# A minibinder against a Bacteroidota stress responsive protein

The target was a stress responsive protein from Bacteroidota, possibly a single domain of it, and the starting design was a 94-residue minibinder.

Target sequence: MIKHVVMFKLITFESRAEKQKILLEIKTRLEKLPTLISEIKNFEVGINFFDSATASDMVLISDFETNDALNQYRIHPEHVKFVDFFSTYKADGTVVDYEY

Starting design: GKELSKEAEEGLKKLYKVLKEQYKEQGGNDDEAFETAMNFFERKIIEDATEEQQKKIEEKLIKILNSDDEKELRKLAKEFGNAFIEIFHEDLNV

The structures and outcomes described here were all computed, and no measured affinity supports them.

The binder's second helix lay along a helical stretch of the target, with Ala37, Phe40 and Phe41 covering target Ile75, Pro77, Val80 and Val83. Its fourth helix rested Ile85 near target Arg74, and its C-terminal tail reached target Phe82, Phe86 and Val95. Salt bridges included binder Arg43 to target Asp84 and binder Lys78 to target Asp68. Each trial edited the parent sequence, meaning the best binder up to that point.

## The C-terminal end

Trial 1 made the edit p.Glu90Leu in the fourth helix, where the glutamate only grazed target Lys90. Predicted affinity fell. Leucine made equally little contact, and binder Leu92 lost its hold on target Arg74. Removing a negative charge near a lysine may have cost some attraction, with no hydrophobic burial in return.

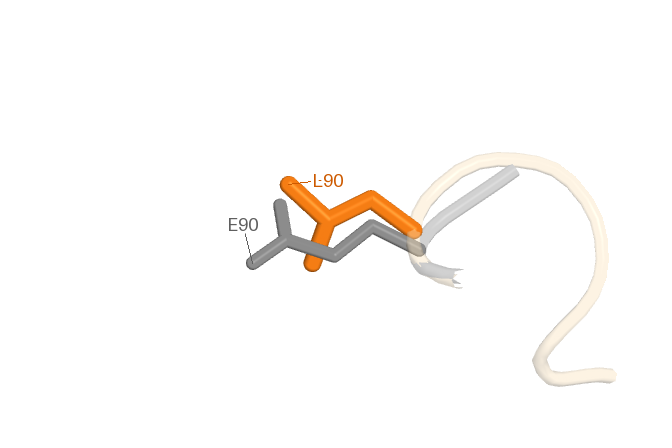
The p.Glu90Leu site, with no target residue near enough to draw; close-ups show the old side chain in gray, the new in orange and target residues in blue. The close-ups each come from a single predicted structure, whose polar contacts are dashed; some don't hold up in repeat predictions, and the text doesn't count them.

In trial 2, p.Asn93Gly removed a tail side chain from a position that hydrogen-bonded to target Arg74 and lay against target Val95. The design came out far behind in the prediction. Glycine merely brushed the target, and although binder Leu92 gained target His79, the second helix lost contacts with target Val80, Lys81 and Val83. The missing hydrogen bond and a more flexible backbone probably loosened the tail and unsettled the wider interface.

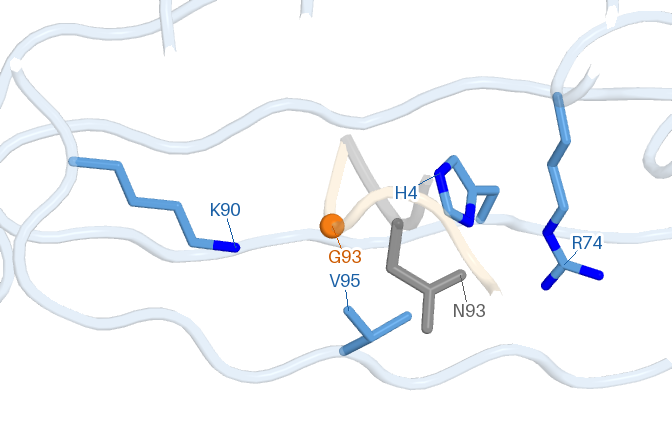
The edit p.Asn93Gly with target His4, Arg74, Lys90 and Val95.

Trial 3, p.Val94Met, altered the terminal residue, which touched target Phe82 and Phe86 and formed backbone hydrogen bonds with target Tyr73 and His79. Predicted affinity hardly moved, and the parent sequence stayed. Methionine kept those interactions and reached target Phe8, while binder Asn93 added a backbone hydrogen bond to target His4. The aromatic pocket apparently accepted a longer hydrophobic side chain without rewarding it.

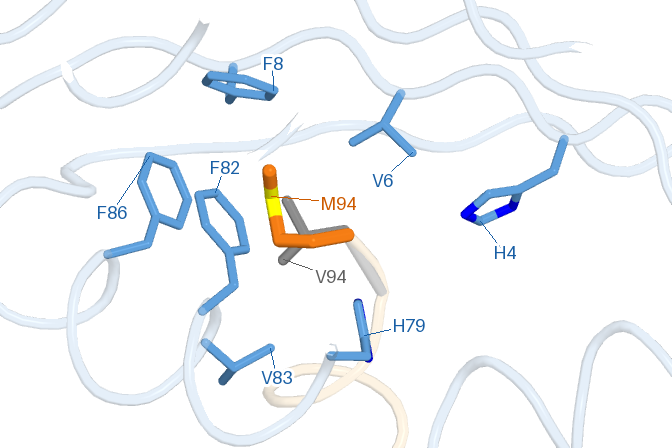
The edit p.Val94Met with target His4, Val6, Phe8, His79, Phe82, Val83 and Phe86.

## Around target Arg74 to Pro77

Trial 4 introduced p.Tyr23His into the first helix. The tyrosine had covered target His76 and Pro77 and hydrogen-bonded to target Glu78. By the model, the variant was less likely to bind. Histidine retained only His76, and new contacts from binder Ala33 and Phe34 did not compensate. The smaller, more polar ring probably made a poorer partner for proline, which stacks well against tyrosine.

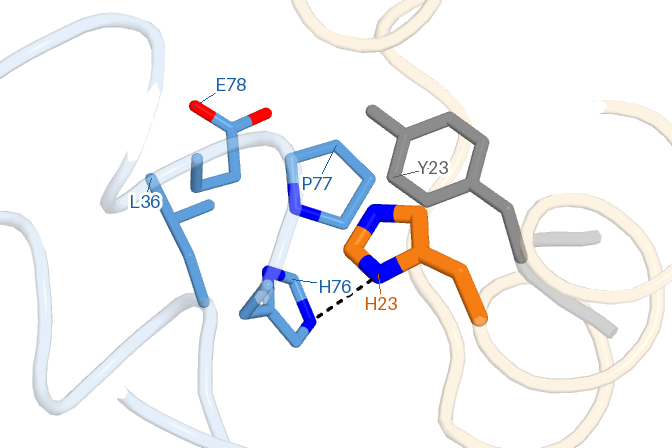
The edit p.Tyr23His with target Leu36, His76, Pro77 and Glu78.

Trial 5 turned to the fourth helix with p.Ile85Thr, replacing a residue nestled against target Asn71, Arg74 and Ile75. Predicted affinity dropped sharply. Threonine kept the first two partners but not Ile75, and binder Thr36 lost target Lys81. The likely cost was the hydrophobic pairing of two isoleucines, perhaps compounded by threonine's weaker preference for helices.

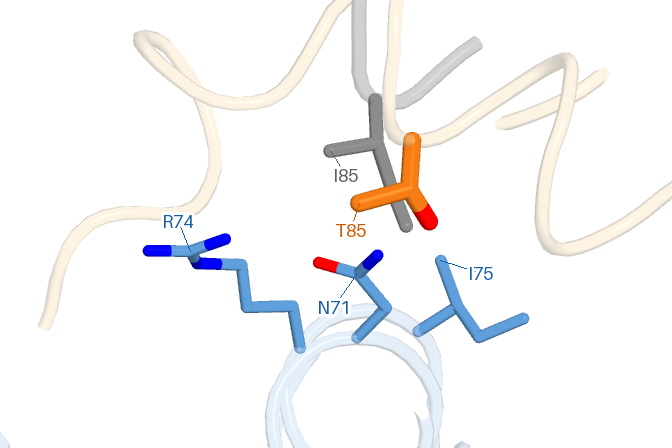
The edit p.Ile85Thr with target Asn71, Arg74 and Ile75.

## Beside target Glu78, Lys81 and Asp84

In trial 6, p.Asp30Ser changed a second-helix aspartate that formed a salt bridge with target Lys81 but also sat close to the like charge of target Glu78. The variant came out ahead in the prediction and became the parent sequence. Serine made only faint contact with Glu78 and no salt bridge. Relief from repulsion apparently outweighed the lost ion pair, which is often worth little on a solvent-exposed surface.

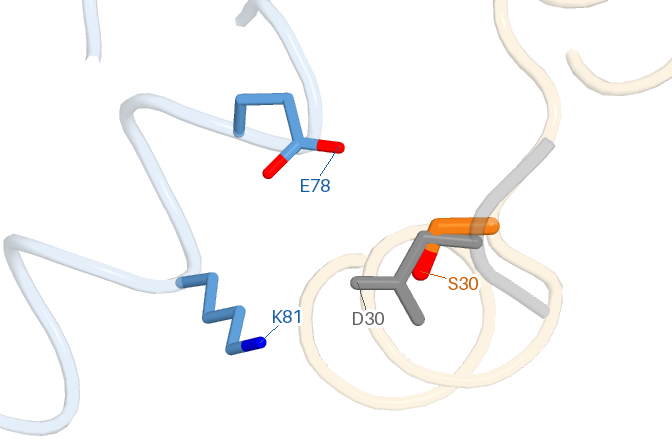
The edit p.Asp30Ser with target Glu78 and Lys81.

Trial 7 placed p.Thr36Tyr further along that helix, where threonine rested against target Lys81 and Asp84. The result was far inferior by the score. Tyrosine kept both partners and added a hydrogen bond to Asp84, and binder Ala33 gained target Pro77. However, binder Tyr23 lost target His76 and Glu78, suggesting that the bulky ring shifted how the binder sat.

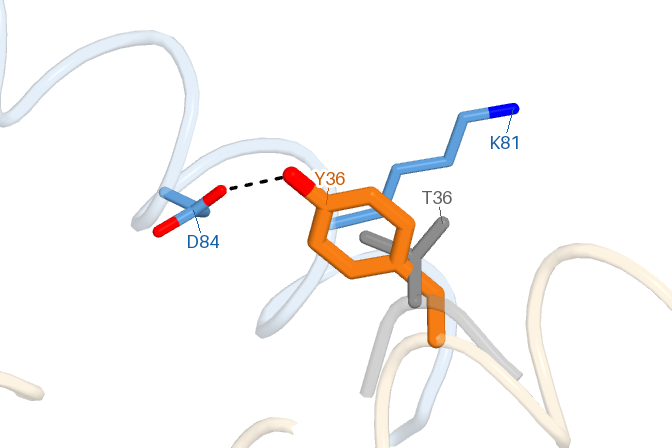
The edit p.Thr36Tyr with target Lys81 and Asp84.

## The rim near target Val83

Trial 8, p.Asp91Glu, lengthened a fourth-helix side chain that scarcely reached target Val83. The prediction was essentially unchanged, and the edit was not kept. Glutamate remained just as peripheral, so the same charge on a longer arm presumably offered nothing new.

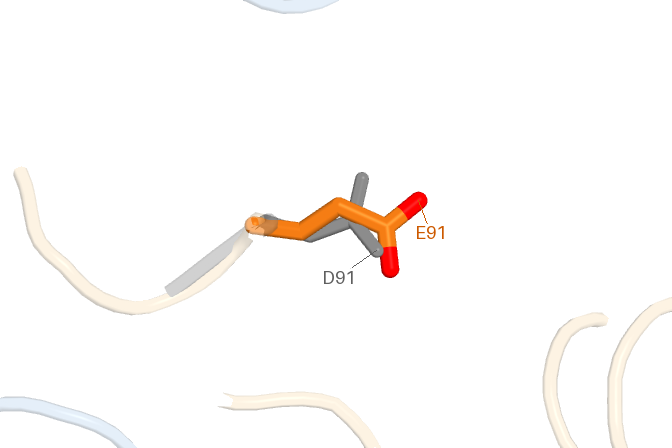
The p.Asp91Glu site, with no target residue close enough to be shown.

## The face of the second helix

In trial 9, p.Ala33Val enlarged a residue that, in this parent sequence, lightly touched target Pro77, Glu78 and Lys81. The two designs came out level in the prediction, so alanine stayed. Valine settled against Pro77 and Glu78, binder Gln26 hydrogen-bonded to target His76, and binder Phe34 gained Pro77. Meanwhile, binder Tyr23 lost its hydrogen bond to Glu78 and binder Glu32 its salt bridge with Lys81. Gains and losses seem to have cancelled.

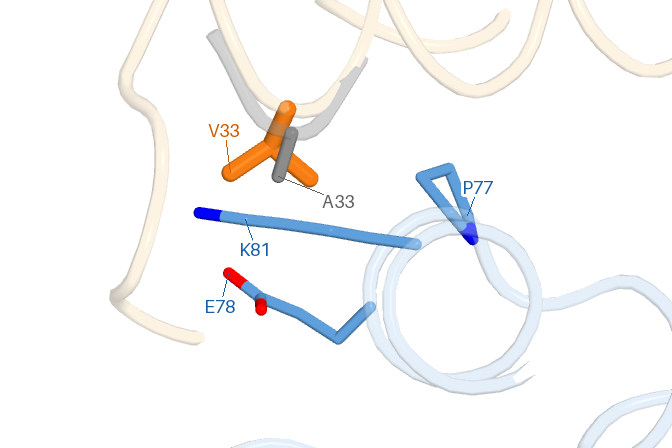
The edit p.Ala33Val with target Pro77, Glu78 and Lys81.

Trial 10 replaced the same lightly engaged alanine through p.Ala33Tyr. This design was much less likely to bind, by the model. Tyrosine contacted target Glu78 and hydrogen-bonded to target Lys81, and binder His89 gained a hydrogen bond to target Arg74. Yet binder Thr36 lost target Lys81 and Asp84, and the Glu32 salt bridge disappeared. The ring may have wedged the helices apart.

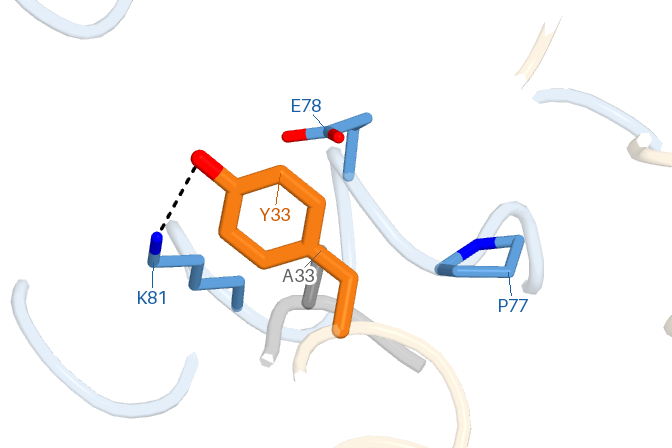
The edit p.Ala33Tyr with target Pro77, Glu78 and Lys81.

Trial 11 applied p.Ala33Phe to that alanine, still at the edge of target Pro77, Glu78 and Lys81. Predicted affinity fell steeply. Phenylalanine lay against Pro77 and Glu78, and binder Phe34 gained Pro77, but binder Tyr23, Glu32 and Thr36 each lost an interaction. Since valine had been tolerated despite also losing the Glu32 salt bridge, bulk was the likelier problem for both aromatic residues.

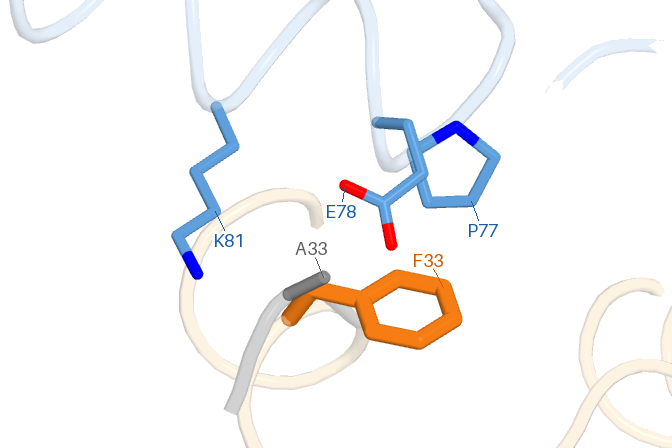
The edit p.Ala33Phe with target Pro77, Glu78 and Lys81.

In trial 12, p.Phe40Leu replaced a ring that spanned target Val80 and Val83. The variant finished far behind in the prediction. Leucine reached only Val80, so hydrophobic character alone seemed insufficient. The patch probably needed the breadth of the ring to cover both valines.

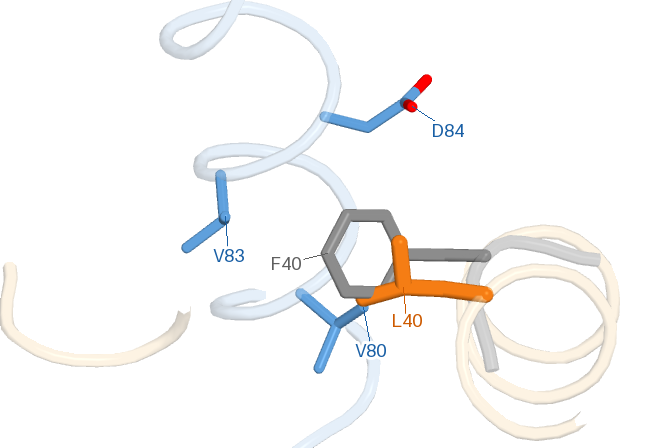
The edit p.Phe40Leu with target Val80, Val83 and Asp84.

Trial 13 made the edit p.Phe34Val, where the phenylalanine only skimmed target Pro77. Predicted affinity rose, and this variant, carrying Ser30 and Val34, became the parent sequence. Valine sat against Pro77, binder Ala33 engaged target Pro77 and Glu78, and binder Gln26 hydrogen-bonded to target His76. Binder Tyr23 gave up its hydrogen bond to Glu78, and binder Thr36 its contact with target Asp84. The smaller side chain plausibly let this end of the helix settle closer around the proline.

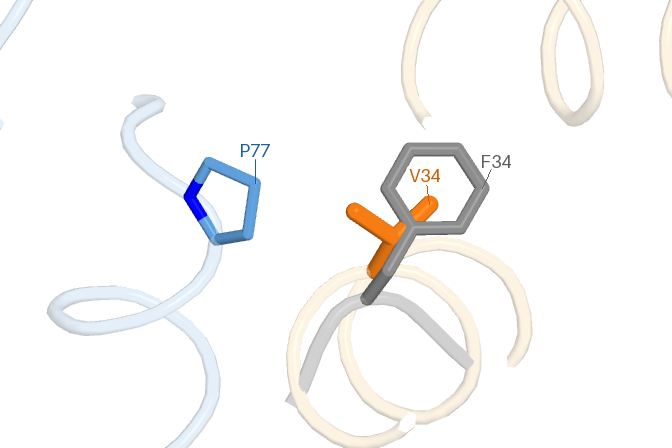
The edit p.Phe34Val with target Pro77.

Trial 14 repeated p.Thr36Tyr in the new parent sequence, where threonine contacted just target Lys81. The design was inferior by the score. Tyrosine also contacted only Lys81, while binder Phe40 lost a contact it had been making with target Asp84. In both backgrounds, the large ring appeared to disturb other residues' interactions.

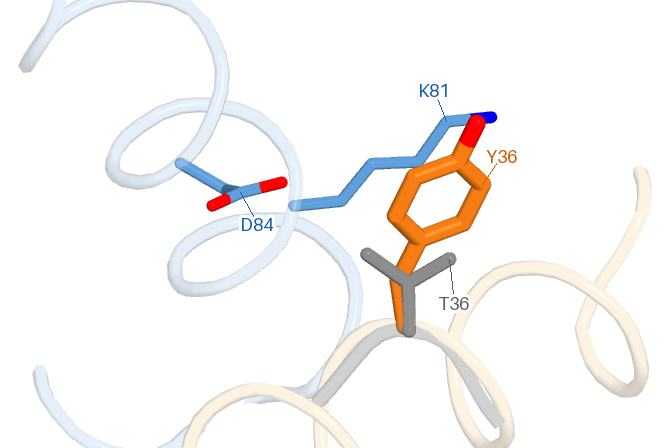
The edit p.Thr36Tyr in the Val34 background, with target Lys81 and Asp84.

## Other positions on the second and fourth helices

Trial 15, p.Asp31Glu, concerned a second-helix aspartate with no persistent target partner. Predicted affinity held steady, and the parent sequence was retained. Glutamate found no partner either, as might be expected of a conservative change away from the contact surface.

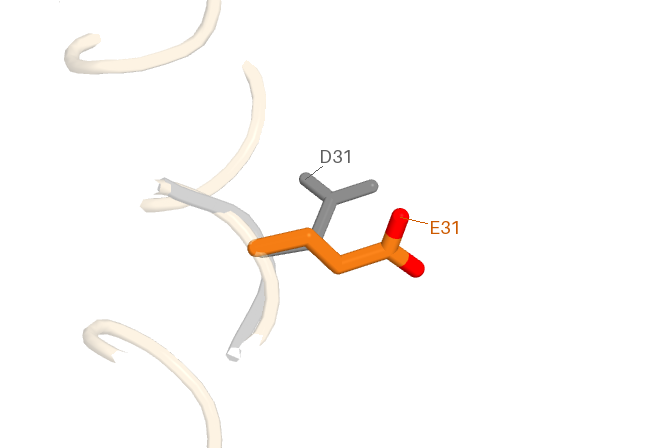
The p.Asp31Glu site, with no target residue within drawing range.

In trial 16, p.Phe84Met changed a fourth-helix residue that had no lasting contact with the target. The variant was about as likely to bind, by the model, and was not adopted. Methionine likewise stayed unengaged. Binder Glu90 gained a backbone hydrogen bond to target Lys90, evidently too little to shift the prediction.

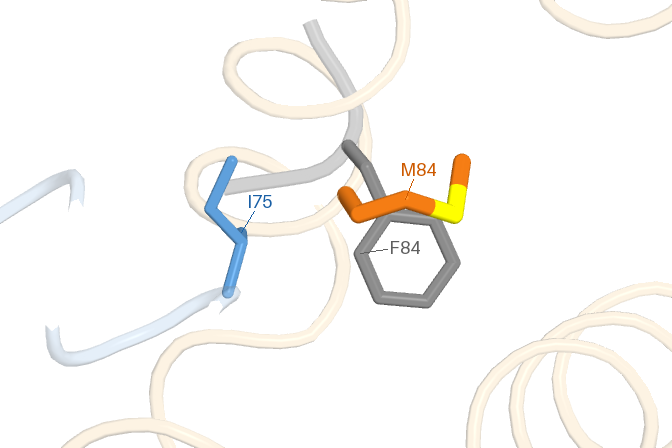
The edit p.Phe84Met with target Ile75.

Trial 17 introduced p.Asn82Gln into the same helix, where asparagine glanced off target Asn71. Neither design pulled ahead in the prediction, so the parent sequence stood. Glutamine had no regular target contact, suggesting that the original touch had contributed little.

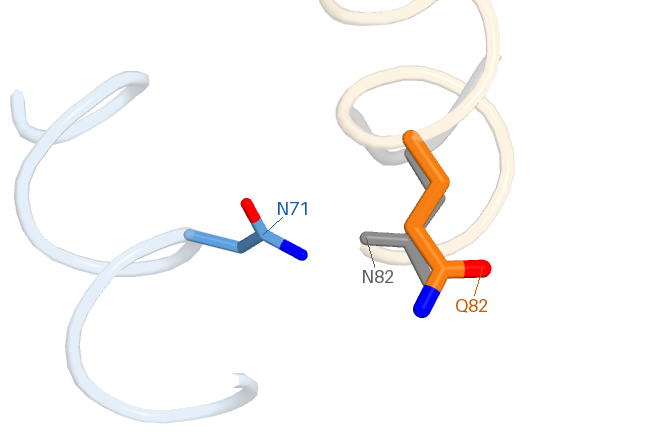
The edit p.Asn82Gln with target Asn71.

## The interface as a whole

The best design carried p.Asp30Ser and p.Phe34Val. It came out ahead of the starting design in the prediction, and its interface was modelled with confidence.

Final design: GKELSKEAEEGLKKLYKVLKEQYKEQGGNSDEAVETAMNFFERKIIEDATEEQQKKIEEKLIKILNSDDEKELRKLAKEFGNAFIEIFHEDLNV

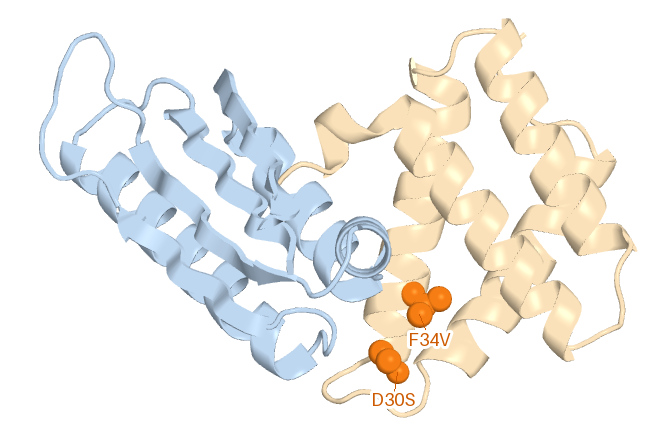
The final complex, with the target in pale blue, the binder in pale orange and the side chains that differ from the start as orange spheres.

The predictions favored a broad aromatic residue at binder position 40 over target Val80 and Val83, a hydrophobic isoleucine at 85 against target Ile75, and tyrosine at 23 beside target His76 and Pro77. In the tail, they favored asparagine at 93 next to target Arg74 and accepted valine or methionine at 94 among the target's phenylalanines. Binder Ala37, Phe41 and the salt bridges from Arg43 and Lys78 persisted but were never tested.

Along target Pro77 to Lys81, the predictions favored compact side chains: neutral serine at binder position 30, alanine or valine at 33, valine at 34 and threonine at 36. They argued against a negative charge at 30 beside target Glu78, aromatic bulk at 33, 34 or 36, glycine at 93 and leucine in place of Glu90. Extra contacts or hydrogen bonds brought no predicted benefit when they came with bulk that disturbed the surrounding fit.